# Minibinder interface with UPF0235 protein COA52_14510

The target is UPF0235 protein COA52_14510 from Alphaproteobacteria.

Target sequence: MAADDHSDLRLFIGDSRAFNLRVTPNASANKIKLDNGSGRVSTPNSPGDSSGKPDDEKILRIYVTCAPEDGKANKAVIKLLAKALGVPKSGLQVIRGHKSRTKTIAFL

Starting binder: PPPFGPEEAVAFLRGVIDTLRTEIEENPAHKRLYVRKLENVRFVVRFYRYEFRRYPAAREFRPLLRMVNDLLVIANQ

In silico complex, binder last:
């Protein structure tokens, strides 16, 4: 449920001033997904695959419908995050990974 | 926009800091509300100073850091 995803997003970020995410452009829909790590990691033979992995291996994934170039993905990412976090777009900034699928977002 | 380089990062952060300074000057009774924003900006200044440490423009983050620290002193009064 989208509201539950947003609650999980806030828990993922906690008190951090910045956080990492992975962007998939050219997606079928704009969405935010917190991947809890179970399948993401080519997980080897972890028992029952609750995986021996720490929760800090959770990955924030953001899907955007736009193409990746000309800053379009960055703008779409900020728009989705601002809406999900209830902050103005000016309160968020891409500070690393402007041309990469792996990006760092900071609060301002 | 073009790839986000050190010159663009300096210009962006200078603009953010100048805006915060103006807002604090215009709202002295509420200046403590800006402490968290200033701490966030300070984190980003420090992040870029390290990230772009190999570029000559990185020298410009030092005066920005000084500006933010000065504003934090004011905001915490």
């Amino acid at each position: 449920m989208a509201a539950d995803d947003h609650s999980d997003l806030r828990l993922f970020i906690g008190d951090s001033r910045a956080f990492n995410l992975r962007v998939t452009p050219n997606a079928s829909a704009n969405k935010i997904k917190l991947d809890n790590g179970s399948g993401r990691v080519s997980t080897p033979n972890s028992p029952g695959d609750s995986s021996g992995k720490p929760d800090d291996e959770k990955i924030l994934r953001i899907y955007v419908t736009c193409a990746p170039e000309d800053g379009k993905a960055n703008k779409a990412v900020i728009k989705l995050l601002a809406k999900a976090l209830g902050v103005p777009k000016s309160g968020l900034q891409v500070i690393r990974g402007h041309k990469s699928r792996t990006k760092t977002i900071a609060f301002l | 926009p073009p790839p986000f380089g050190p010159e663009e990062a300096v210009a962006f952060l200078r603009g953010v800091i100048d805006t915060l300074r103006t807002e604090i000057e215009e709202n002295p009774a509420h200046k403590r509300l800006y402490v968290r924003k200033l701490e966030n900006v300070r984190f980003v200044v420090r992040f870029y100073r390290y990230e772009f440490r190999r570029y000559p423009a990185a020298r410009e983050f030092r005066p920005l850091l000084r500006m933010v620290n000065d504003l934090l002193v004011i905001a915490n009064q």

Every structure and every effect on binding described here is computed, not measured.

## The face of helix 2

The first design makes the swap F43L in binder helix 2, where F43 rests against target R17 and A18. Predicted affinity is much lower than for the starting binder, which remains the parent. The variant has no reliable placement on the target. Leucine is still hydrophobic, so the site may need the breadth of a phenyl ring.

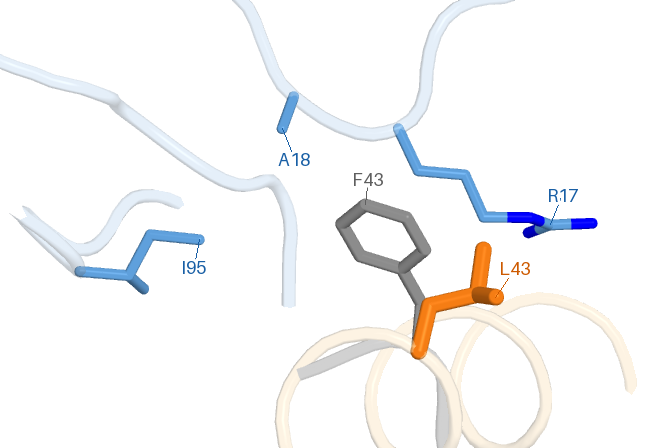
F43L overlaid on the parent's pose near target R17, A18 and I95, with the old side chain gray, the new one orange and target residues blue. Dashes in these pictures mark polar contacts in a single prediction; some don't hold up in repeat predictions, and the text doesn't count them.

N40Y and F47L come together. Binder N40 hydrogen bonds to target R17 and lies against F107 and L108, while binder F47 covers target I95 and R96. The pair is far inferior by the score, and no convincing complex emerges. Tyrosine may crowd its site or leucine may cover too little, but the effects cannot be separated.

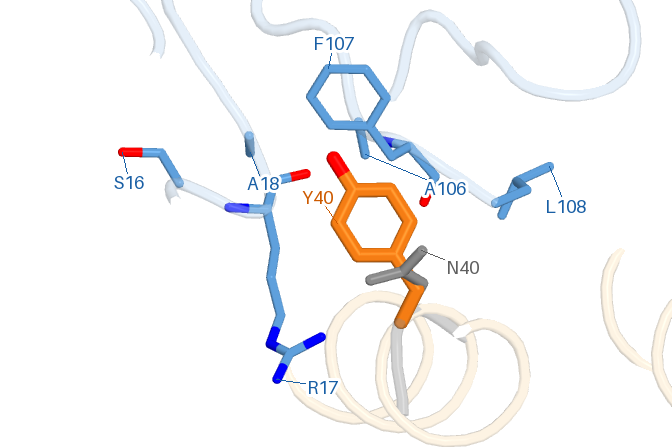
N40Y overlaid on the parent's pose, near target R17, F107 and L108.

## The N-terminal loop and the charges on helix 2

The next design combines F4H, in the binder loop that touches target H98, with R36Y, at a helix 2 position that only grazes target R17. Predicted affinity is essentially unchanged, and neither swap is kept. H4 still meets H98, and Y36 just brushes target R17 and F107, so the interface probably changes too little to matter.

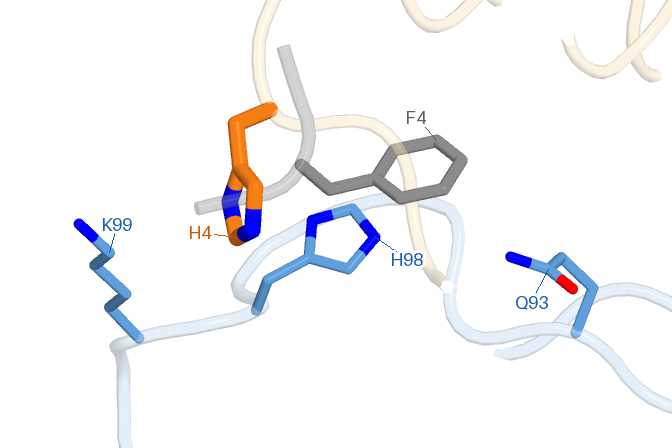
F4H beside target Q93, H98 and K99.

P3Q replaces a binder loop residue with no lasting target contact, and E51D shortens a helix 2 side chain that leans on target R96 and forms a salt bridge with it. This design is superior by the score and becomes the parent. Q3 now lies against target K99, while D51 keeps the salt bridge without the packing. The added loop contact or the shorter, less flexible acid could be responsible; neither is tested alone.

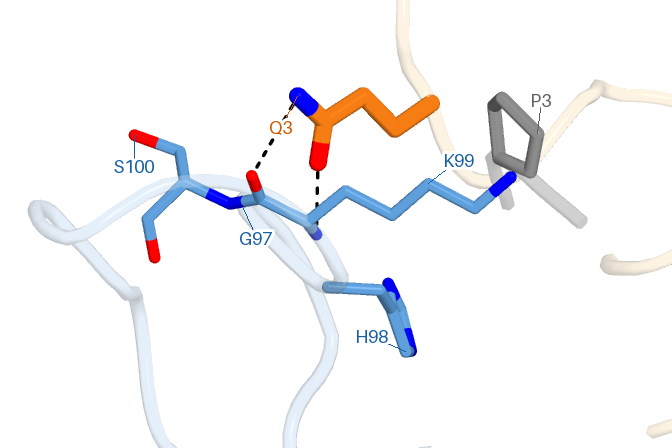
P3Q near target H98, K99 and S100, with the old binder overlaid on the new pose.

## Around target I95 and A18

On this parent, F43H alters the ring next to target R17 and A18, and V44A trims a side chain touching target I95. Predicted affinity is far lower, with no dependable bound arrangement. Both swaps reduce hydrophobic surface in the middle of helix 2, a plausible cause.

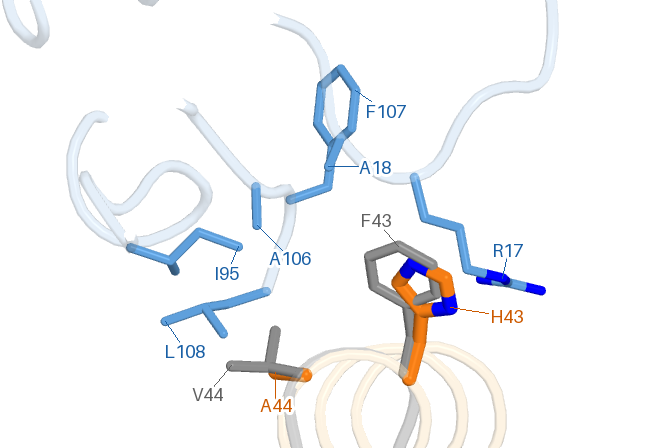
F43H and V44A overlaid on the parent's pose, near target R17, A18 and I95.

Binder Y48 sits against target I95 and hydrogen bonds to its backbone. With Y48H, the design is inferior by the score. H48 still touches I95, but the hydrogen bond is gone, probably because the shorter side chain cannot reach the strand's backbone.

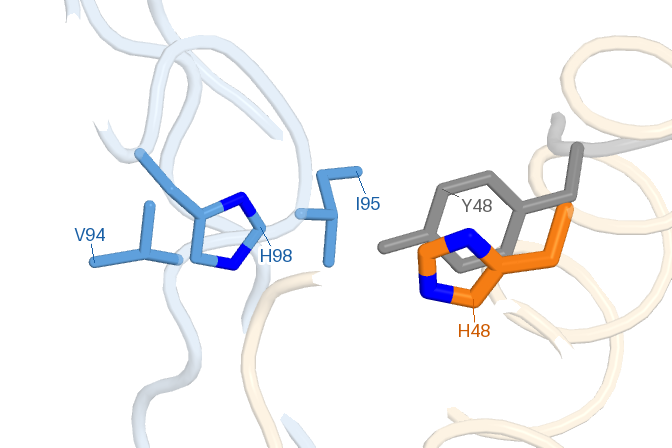
Y48H beside target V94, I95 and H98.

## Helix 1 and the target's C-terminal end

E25R reverses a charge on binder helix 1, at a position with no consistent target contact. The design is about level with the parent by the score and is not carried forward. R25 finds no partner on the target either, which likely explains the indifference.

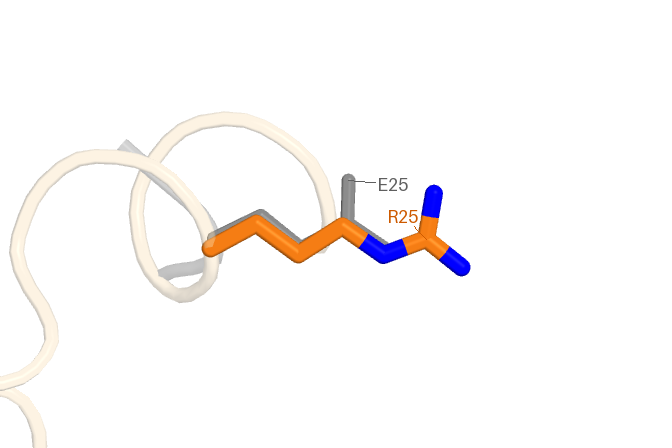
E25R, with no target residue near enough to draw.

N40W puts an indole in place of the small binder amide that hydrogen bonds to target R17 and fits against F107 and L108. The result is a much lower predicted affinity, and the binder's position becomes uncertain. Together with the design containing N40Y, this suggests there is little room here for a large ring.

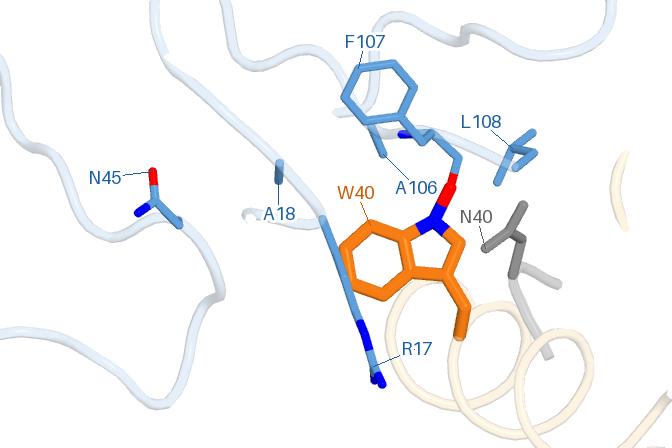
N40W among target R17, A18, F107 and L108.

In the parent, F12 on helix 1 contacts target Q93. Swapping it to aspartate, F12D, gives a design that is far inferior by the score. D12 makes no stable contact with the target, although binder F47 picks up target P44. A short, charged group probably cannot replace the ring's packing, and it may also unsettle the binder's own fold.

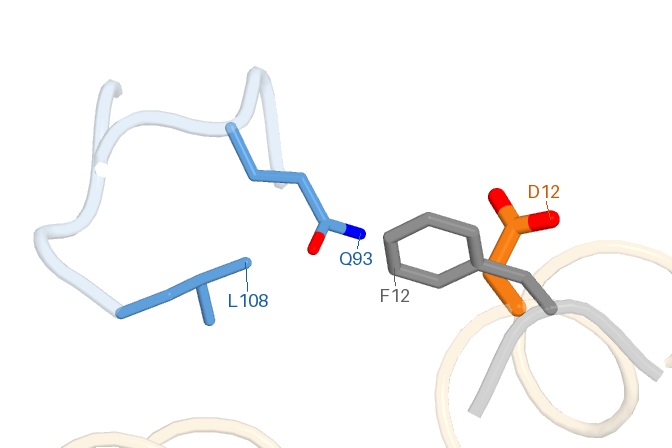
F12D near target Q93 and L108.

## The surface from target R17 to H98

F4I and F47M replace two binder rings, the first touching target H98 and the second target I95 and R96. Predicted affinity is lower. Both new side chains keep those partners, but contacts shift elsewhere. Binder K37 meets target L108, binder N40 leaves L108 while gaining packing with target R17 and a hydrogen bond to the F107 backbone, and binder F43 loses target A18. The helix may seat less well, though neither swap can be singled out.

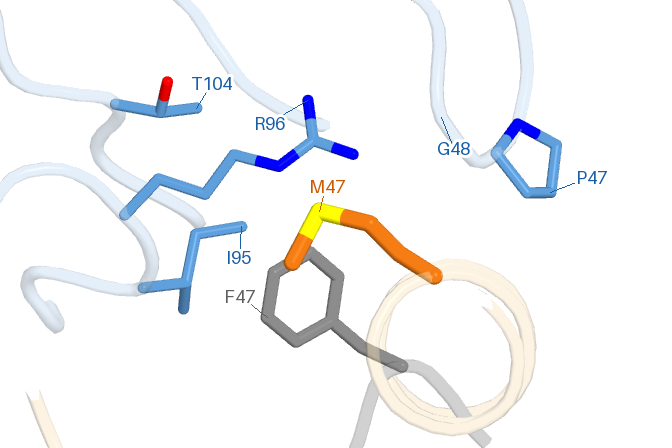
F47M beside target I95, R96 and T104.

E39D shortens a binder acid that forms a salt bridge with target R17, and F43N puts an amide where the ring meets target R17 and A18. By the score, this design is greatly inferior. It cannot be placed with confidence. Loss of the phenyl ring would fit the other position 43 results, but the shorter acid may contribute.

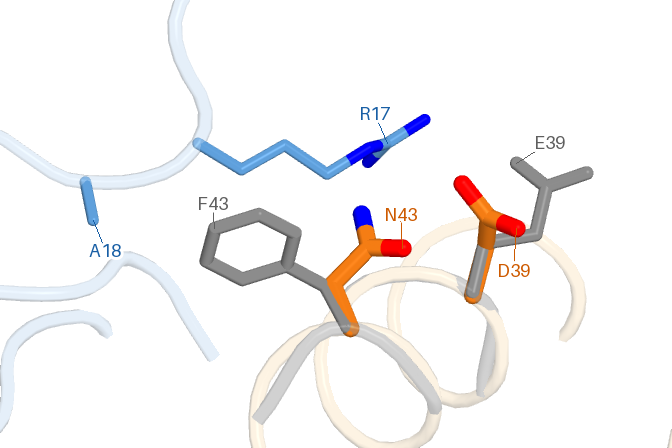
F43N and E39D overlaid on the parent's pose, by target R17 and A18.

F43H now appears alone, again changing the binder's contact with target R17 and A18. Predicted affinity is far lower, and no well-defined complex results. This swap is therefore enough for a large loss without V44A. A flat ring alone seems insufficient, histidine being smaller and more polar than phenylalanine.

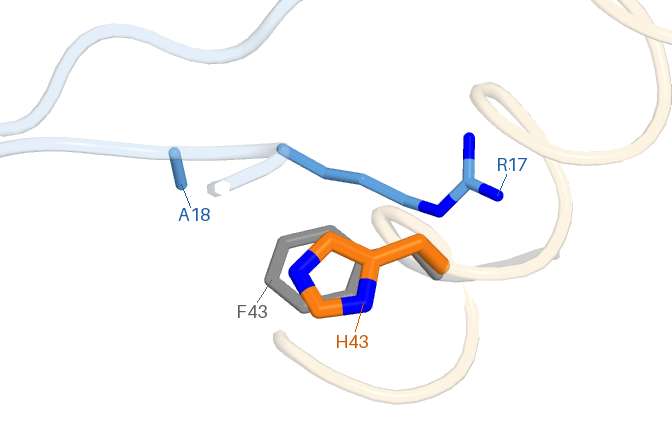
F43H next to target R17 and A18.

Y48R exchanges the binder ring that contacts target I95 and bonds to its backbone for a flexible, charged chain. The design proves much inferior by the score, and its binding mode is unresolved. Arginine can donate hydrogen bonds, but it probably fits the hydrophobic I95 poorly and may be repelled by target R96.

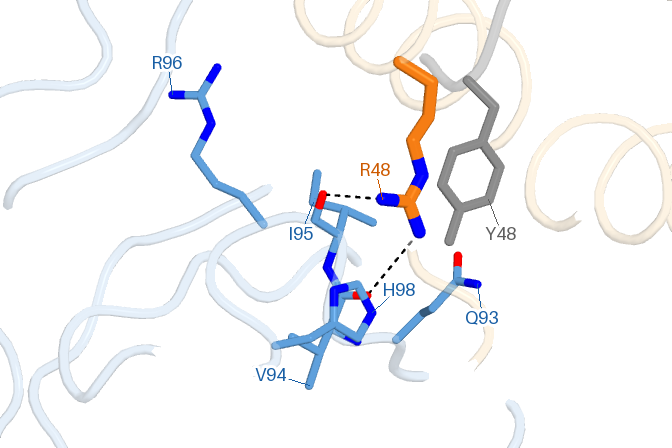
Y48R near target I95, R96 and H98.

F43T and Y48L together remove the binder's aromatic contacts with target R17 and A18 and with target I95. Predicted affinity ends up far lower, with no trustworthy pose to inspect. Threonine offers little hydrophobic surface, and leucine's side chain cannot hydrogen bond, so either swap could account for the loss.

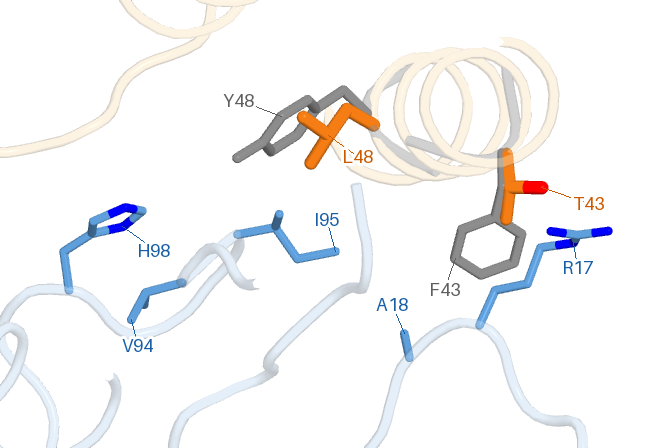
F43T and Y48L overlaid on the parent's pose, near target R17, A18 and I95.

R36E reverses the charge of a helix 2 residue that has no persistent target contact in the parent. Predicted affinity is higher, and this design becomes the parent. E36 forms a salt bridge with target R17. The likely benefit is that an attraction replaces two neighboring positive charges, something the neutral tyrosine tried earlier could only partly offer.

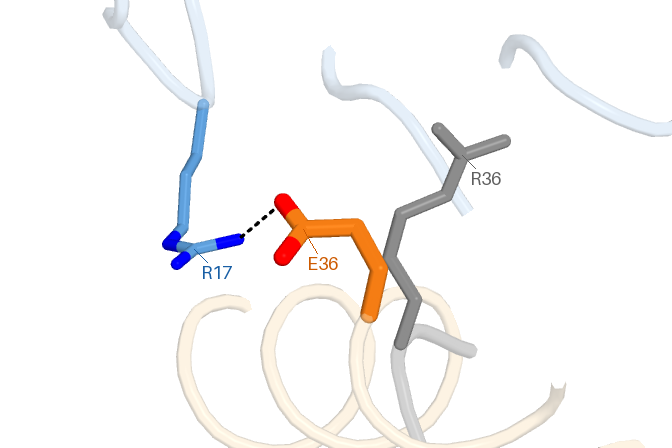
R36E beside target R17.

Y48W enlarges the binder ring that lies on target I95 and hydrogen bonds to its backbone. The design is superior to its parent by the score, and the swap is kept. W48 preserves both interactions, and binder F47 gains contact with target P44. The indole probably supplies a broader hydrophobic face while its NH reaches the backbone, a combination that histidine, arginine and leucine lack.

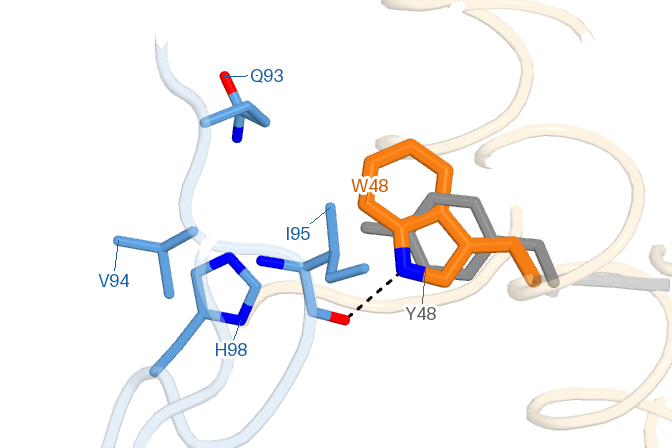
Y48W beside target V94, I95 and H98.

## The interface as a whole

The best design carries P3Q, R36E, Y48W and E51D. Its predicted affinity is much higher than that of the starting binder, and its interface is modelled with confidence.

Final binder: PPQFGPEEAVAFLRGVIDTLRTEIEENPAHKRLYVEKLENVRFVVRFWRYDFRRYPAAREFRPLLRMVNDLLVIANQ

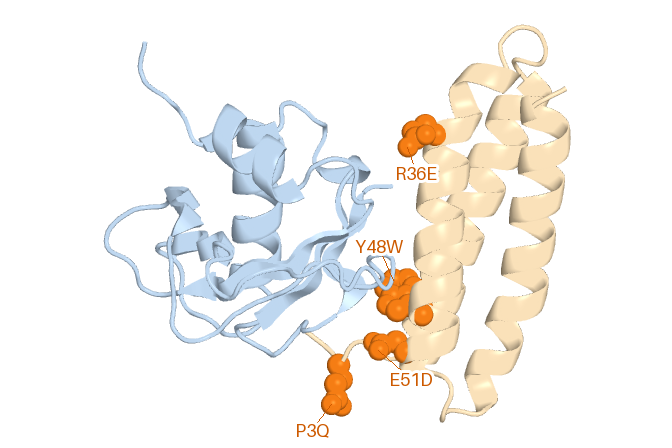
The final complex, with the target pale blue, the binder pale orange and side chains that differ from the start as orange spheres.

The predictions favor a hydrophobic, largely aromatic face on binder helix 2: F43 against target R17 and A18, V44 and F47 over target I95, and a large ring at position 48 that can hydrogen bond to the I95 backbone, with tryptophan the best of those tried. They also favor a compact, polar N40 beside target F107 and L108, and the ring of binder F12 against target Q93 and L108. Evidence for V44 and F47 comes only from paired swaps.

Around this core, the preferred designs set acids against the target's arginines, with binder E36 at R17 and D51 at R96. Binder Q3 and F4 meet target K99 and H98, although the contributions of Q3 and D51 remain entangled. The predictions argue against smaller or more polar residues at binder position 43, bulky rings at 40, aspartate at 12, and side chains at 48 that give up either the ring or the backbone hydrogen bond.